A phenylalanine on a helix, with leucines and the edge of a β-strand nearby, marks this site on UPF0102 protein RSal33209_1090. A 63-residue minibinder meets it with its first helix and first strand.

Target sequence: MRTKIELGKLGENLAADFLERRGFRIVDTNWRCPSGEIDLVAFDGEFLVIAEVKARRSLRYGHPFEAITDAKLRRLRTLAVLWARHHGFFSSPIRIDAVAVLIPQGEEPRLEHLRGLG

Starting binder: MRLSIKEFHALYRKAHALAERLDAEDRVATEEVPSPDPGRRTFVVTARVRGRRVVERVSVPRQ

Predicted complex (target, then binder):
Amino acid sequence: MRTKIELGKLGENLAADFLERRGFRIVDTNWRCPSGEIDLVAFDGEFLVIAEVKARRSLRYGHPFEAITDAKLRRLRTLAVLWARHHGFFSSPIRIDAVAVLIPQGEEPRLEHLRGLG
Amino acid sequence: MRLSIKEFHALYRKAHALAERLDAEDRVATEEVPSPDPGRRTFVVTARVRGRRVVERVSVPRQ
Repeated sequence: MRTKIELGKLGENLAADFLERRGFRIVDTNWRCPSGEIDLVAFDGEFLVIAEVKARRSLRYGHPFEAITDAKLRRLRTLAVLWARHHGFFSSPIRIDAVAVLIPQGEEPRLEHLRGLG
Repeated sequence: MRLSIKEFHALYRKAHALAERLDAEDRVATEEVPSPDPGRRTFVVTARVRGRRVVERVSVPRQ
């Protein structure tokens, strides 16, 4: 089976596919800067969406979204502005989304998408 | 639609519990709708259950 890094990549790929099927246009993945990193960047209509992706094999240690704290949301908002500035999207409204990807051994993945964290 | 961290946690817990109860196969999505109770926020949760679309409402305390 895959390492922890490979589980994260699989989760991000599944999340990207899920969002694309819902009409999102993925424009960046795994963007890094000195302040941190962004898992997925997409457009949902006019909205520039930063999506945080959390992948797990099971819920043994709680729901994947438990790891998303107020501090994380603040960092994601900062990163969204930095990404937008770096790529010239000065007028796009920004939205933060979260995608939980449960990938149980021997079962189909299940995804949970929550729009508009803040 | 912006959620406080407390509202976010309450919402995903309810949405997840719904998905578990229905044995939903591939997704649960949320969209805010007007709430009949001013002290709460109401969301539409859409799930896929055996290939069918199931739509339910959940509400969380406004915080």

All structures and changes in binding described here are computed, not measured in a laboratory. Each variant mutates the reference, the best binder so far.

Problem: Binder His9, in the first helix, hydrogen-bonds to the backbone of target Ile68. How does His9Val change affinity?

Solution: It is predicted to lower it greatly, so the reference stands. No reliable pose emerges, but valine's side chain cannot hydrogen-bond, which may explain the loss.

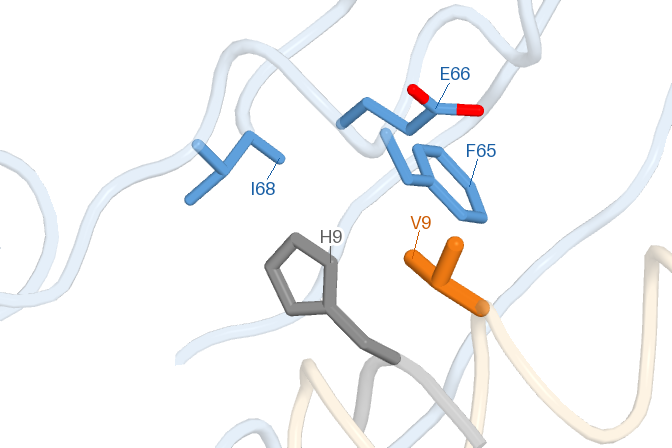
His9Val beside target Phe65, Glu66 and Ile68, with the old side chain gray, the new one orange and target residues blue. Throughout, dashed lines are the polar contacts of just the one model drawn; the description keeps to bonds found in a majority of the models.

Problem: The backbone of binder loop residue Ala24 hydrogen-bonds to target Arg110. Estimate whether Ala24Arg improves, impairs or maintains binding.

Solution: It impairs predicted binding and is dropped. The bond disappears, as does binder Asp23's salt bridge to target Arg110, possibly because the arginines repel.

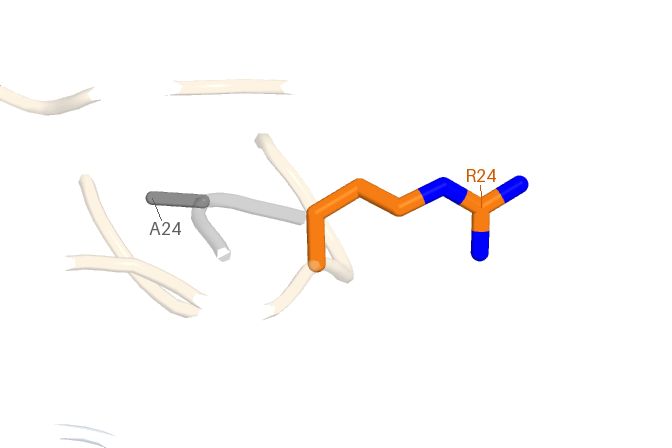
Ala24Arg, with no target residue near enough to draw.

Problem: His9Met replaces the binder histidine bonded to target Ile68. Is this variant going to bind worse?

Solution: Yes, it is expected to bind far worse, and His9 stays. The binder cannot be placed with confidence. Methionine suits helices better than valine does, so their shared lack of a polar ring is the likelier cause.

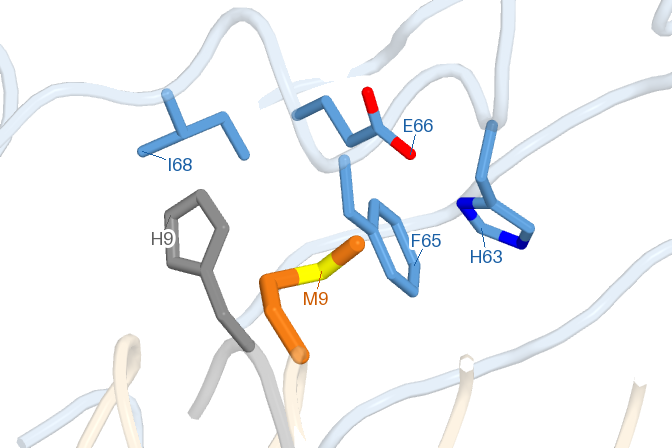
His9Met beside target His63, Phe65, Glu66 and Ile68.

Problem: Phe8, on the binder helix, nestles among target Phe65, Ile68, Leu114 and Leu117. How would binding shift with Phe8Ile?

Solution: It is predicted to weaken sharply, so Phe8 remains. The pose becomes uncertain; isoleucine probably cannot cover this hydrophobic patch as a broad ring does.

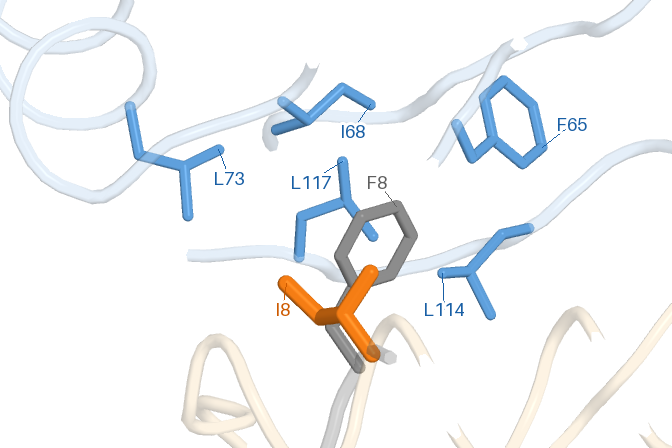
Phe8Ile among target Phe65, Ile68, Leu114 and Leu117.

Problem: Binder Tyr12, a turn further along, rests against target His63, Phe65 and Glu66. How would you describe the impact of Tyr12Asn?

Solution: Strongly negative in the prediction, leaving the reference unchanged. No dependable pose results, perhaps because asparagine offers too little packing surface.

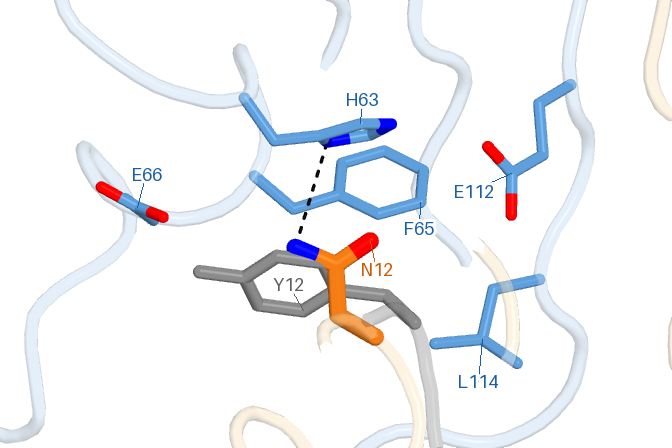
Tyr12Asn near target His63, Phe65 and Glu66.

Problem: Arg27, on the binder's first strand, touches target Phe18 and lies near the similarly charged target Arg21 and Arg22. What does Arg27Tyr do to predicted affinity?

Solution: Predicted affinity rises greatly, and this variant becomes the reference. Tyr27 packs against target Glu112 and Leu114 and hydrogen-bonds to Glu112. Its backbone pairs with target Leu111 and His113, formerly the role of binder Val28, while binder Ala29 also pairs with His113 and binder Asp26 takes over the Phe18 contact. The strand appears to slide by a residue, and better packing and relief of charge repulsion may both contribute.

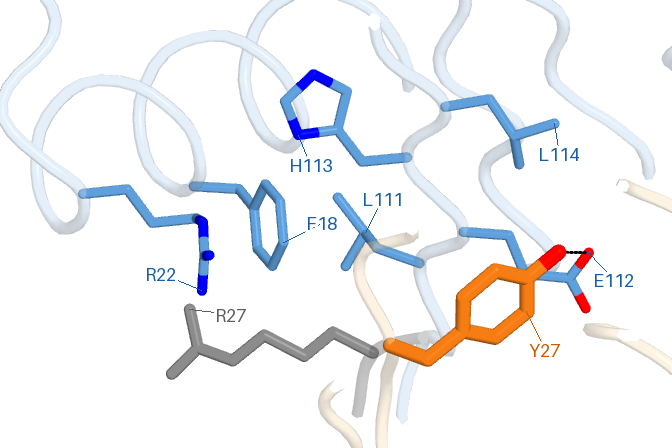
Arg27Tyr with target Phe18, Arg22 and Leu111 through Leu114.

Problem: Thr46, on the binder's second strand, has no lasting contact with the target. Does Thr46Asp improve, impair or maintain binding?

Solution: It improves predicted binding and joins the reference. Asp46 only grazes target Arg22, so charge attraction is plausible, though the contacts do not settle it. Elsewhere, binder His9 trades target Ile68 for His63, and binder Ala24 loses its bond to target Arg110.

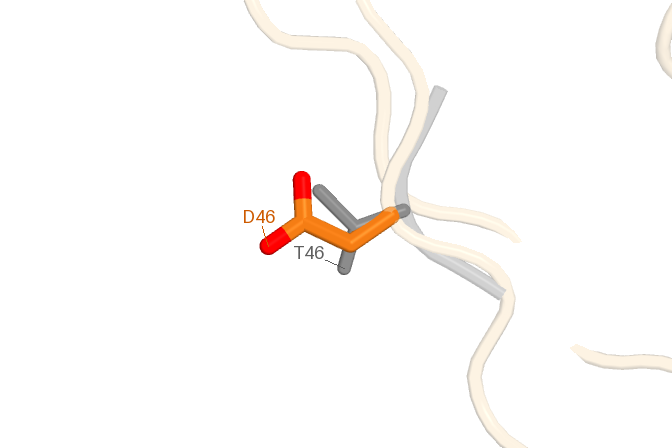
Thr46Asp, with no target residue in drawing range.

Problem: Binder Ala24 now just brushes target Arg110. Is the Ala24Ser variant going to bind worse?

Solution: Yes, modelled binding is worse, and alanine stays. Ser24 regains the backbone bond to target Arg110, and binder His9 returns from target His63 to Ile68. These contacts do not explain the decline.

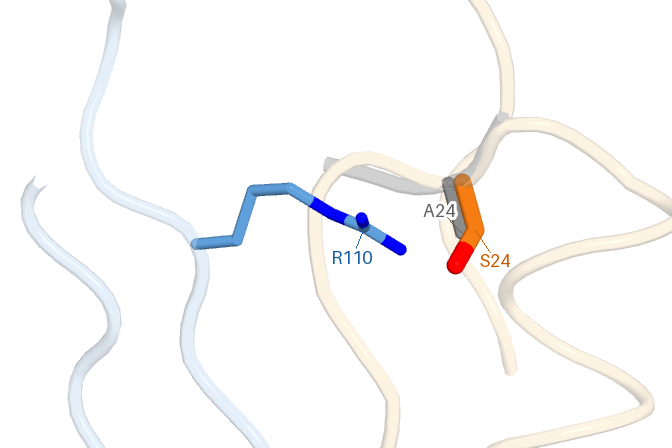
Ala24Ser beside target Arg110.

Problem: Binder Tyr12 now lies against target His63, Pro64, Phe65, Glu112 and Leu114, hydrogen-bonding to Glu112. How would binding shift with Tyr12His?

Solution: It is predicted to strengthen, and the mutation is carried forward. His12 contacts only target Phe65 and Glu66, but its neighbours adjust. Binder Arg13 forms a salt bridge with target Glu66, binder His9 bonds to target Ile68 again, and binder His16 regains target His63. A smaller ring may let the helix settle while preserving packing that asparagine could not.

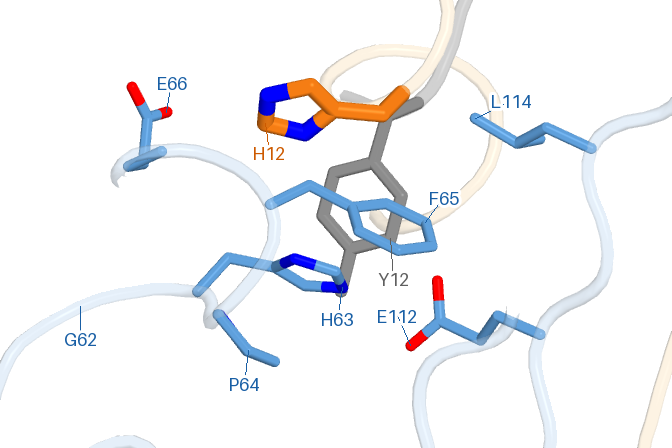
Tyr12His among target His63, Pro64, Phe65, Glu66, Glu112 and Leu114.

Problem: Val33 sits in a binder loop without a stable target contact. How would you describe the impact of Val33Ala?

Solution: Negligible, as computed, so the reference is retained. Ala33 is equally unengaged, which probably explains the tolerance, although binder Thr30 loses touch with target Arg115.

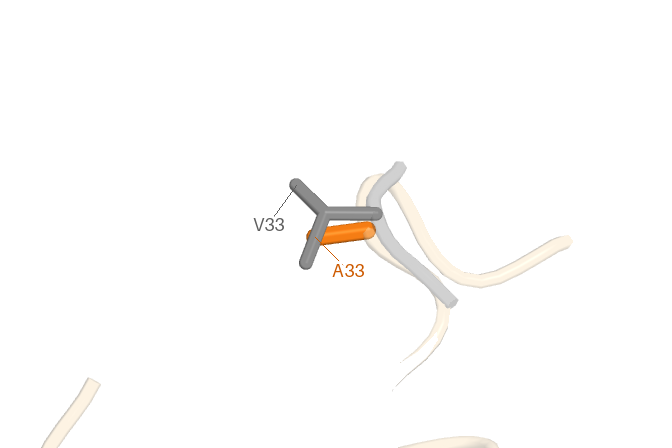
Val33Ala, with no target residue close enough to show.

Problem: Binder Met1 began against target Arg115 but has no persistent contact in the reference. How does predicted affinity respond to Met1Asp?

Solution: It holds about steady, and Met1 stays. Asp1 finds no partner either, suggesting that this terminal side chain contributes little.

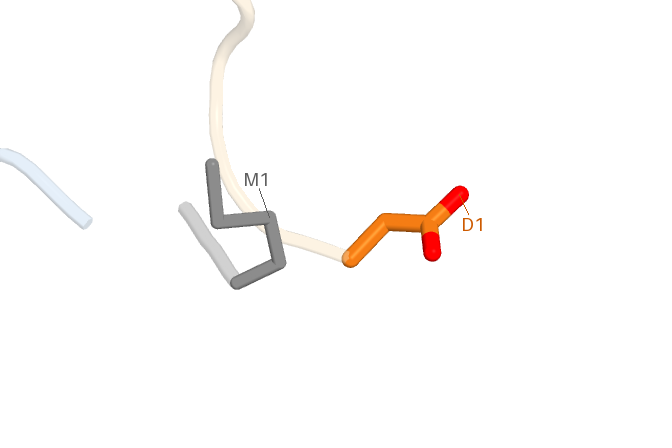
Met1Asp, with the old binder laid onto the new pose and no target residue near enough to draw.

Problem: Arg2, in the binder's opening loop, leans on target Gly118. How does Arg2Asn change affinity?

Solution: It lowers predicted affinity steeply and is set aside. Asn2 only skims target Gly116, Leu117 and Gly118. Binder Leu3 gains backbone bonds to those glycines, but these apparently cannot replace arginine's reach or charge.

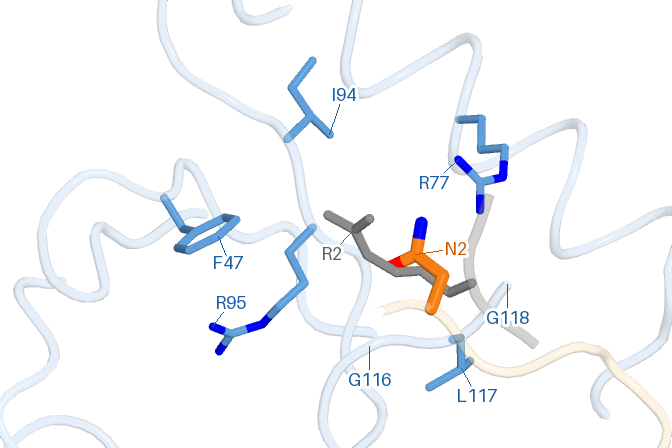
Arg2Asn near target Arg77, Gly116, Leu117 and Gly118.

Problem: His16, on the binder helix, touches target His63 and Glu112 and hydrogen-bonds to the latter. Estimate whether His16Asn improves, impairs or maintains binding.

Solution: It is expected to impair binding severely, so His16 remains. Asn16 keeps the hydrogen bond but loses the packing, and binder Arg13 and Asp23 lose their salt bridges. The ring seems to help position the helix.

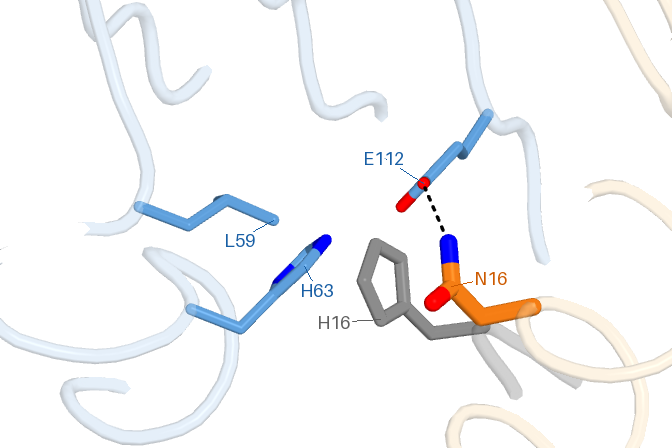
His16Asn beside target Leu59, His63 and Glu112.

Problem: Binder His9 now rests on target Glu66 while bonding to the target's Ile68 backbone. Will the His9Arg variant bind worse?

Solution: Yes, far worse by prediction, and the reference holds. Arg9 bonds to the backbones of target Phe65, Glu66 and Ile68, yet binder His12 and Arg13 lose Glu66. Taken with valine and methionine, this suggests that the position needs histidine's compact shape as well as its polarity.

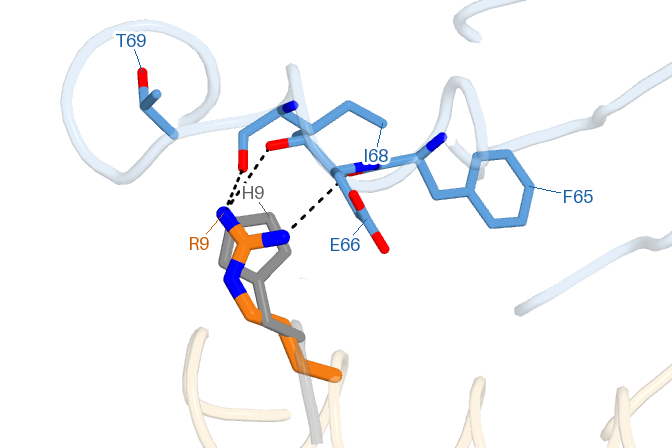
His9Arg beside target Phe65, Glu66, Ile68 and Thr69.

Problem: Binder His16 lies against target His63 and bonds to target Glu112. How would binding shift with His16Arg?

Solution: Modelled binding weakens greatly, and the variant is discarded. Arg16 touches both residues but loses the hydrogen bond, and binder His12 and Arg13 again release target Glu66. Histidine probably suits this spot by combining packing and bonding, whereas each replacement supplies only part.

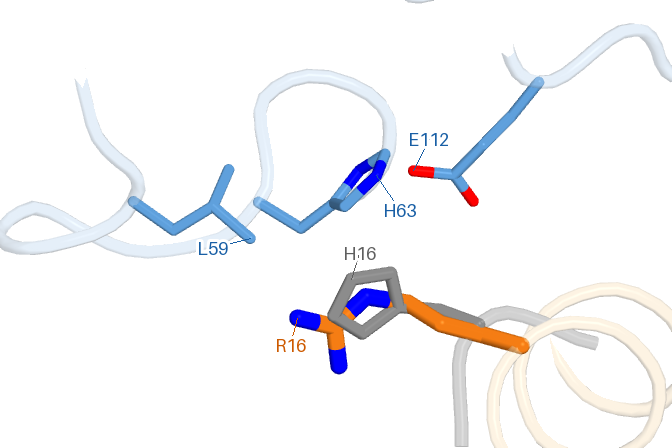
His16Arg beside target Leu59, His63 and Glu112.

Problem: In the reference, binder Ala24 again bonds through its backbone to target Arg110. What is the impact of Ala24Glu?

Solution: The predicted impact is strongly negative, so Ala24 is kept. Despite its opposite charge, Glu24 scarcely meets Arg110, and binder Glu25 loses its backbone pairing with target Leu111. With arginine and serine also unfavorable, a small nonpolar residue may best shape the entry to the strand.

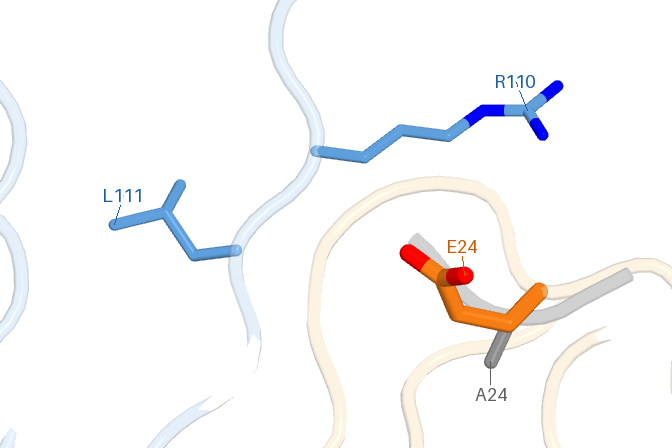
Ala24Glu beside target Arg110 and Leu111.

Problem: Asp23, in the same binder loop, forms a salt bridge with target Arg110. Describe the change in predicted affinity from Asp23Gln.

Solution: Predicted affinity falls sharply, and Asp23 stays. Neutral Gln23 holds no lasting contact, suggesting that the negative charge anchors this loop. Binder His12 and Arg13 also lose target Glu66.

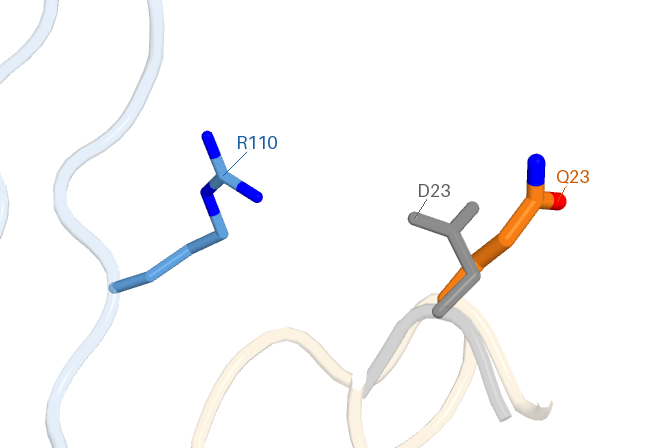
Asp23Gln beside target Arg110.

Problem: Binder Tyr27 pairs with the target strand, covers target Glu112 and Leu114, and hydrogen-bonds to Glu112. How does Tyr27Lys change affinity?

Solution: Computed affinity drops greatly, so tyrosine remains. Lys27 keeps the backbone pairing and forms a salt bridge with Glu112, but loses Leu114. Aromatic packing seems more valuable here than a charge pair.

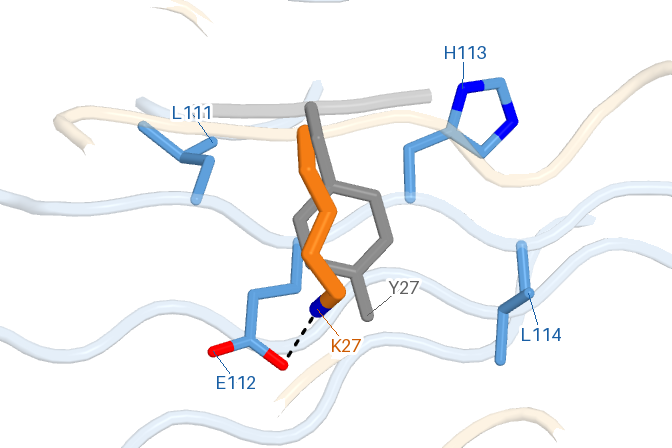
Tyr27Lys along target Leu111, Glu112, His113 and Leu114.

Problem: Binder His12 sits against target Phe65 and Glu66. Does His12Ser improve, impair or maintain binding?

Solution: It greatly impairs predicted binding and is not adopted. Ser12 keeps only Phe65, and binder Arg13 loses its salt bridge to target Glu66. As with asparagine, the missing ring is the likely cause.

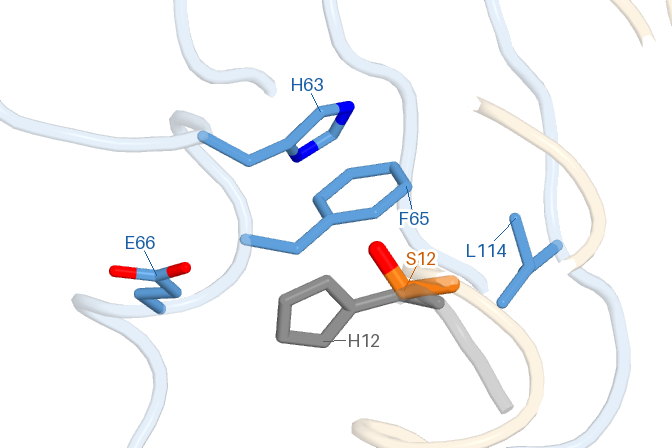
His12Ser near target His63, Phe65, Glu66 and Leu114.

The best design overall carries Arg27Tyr, Thr46Asp and Tyr12His, and is predicted to bind far better than the starting binder.

Final binder: MRLSIKEFHALHRKAHALAERLDAEDYVATEEVPSPDPGRRTFVVDARVRGRRVVERVSVPRQ

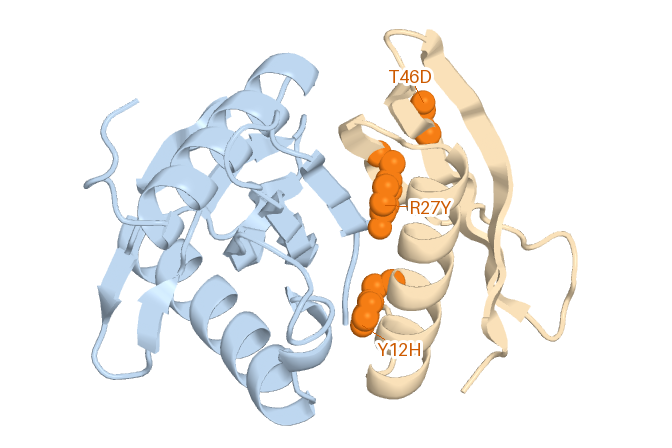
The final complex, with the target pale blue, the binder pale orange and the side chains that differ from the start as orange spheres.

The predictions favor a binder that lays a helix across target Phe65 and pairs a strand with target Leu111 through Arg115. On the binder helix, they favor a broad aromatic at position 8 for the hydrophobic patch, and histidines at 9 and 16 that both pack and hydrogen-bond. Position 12 does best with a ring, histidine over tyrosine, apparently letting binder Arg13 reach target Glu66.

Elsewhere on the binder, they favor tyrosine at 27 over target Glu112 and Leu114, aspartate at 23 for target Arg110, alanine at 24, arginine at 2 by the target's C-terminus, and aspartate at 46 toward target Arg22. Positions 1 and 33 tolerate the mutations tried. The predictions argue against replacing interface rings with small or aliphatic side chains, and against long, positively charged residues at binder positions 9, 16, 24 and 27, even where these add a hydrogen bond or salt bridge.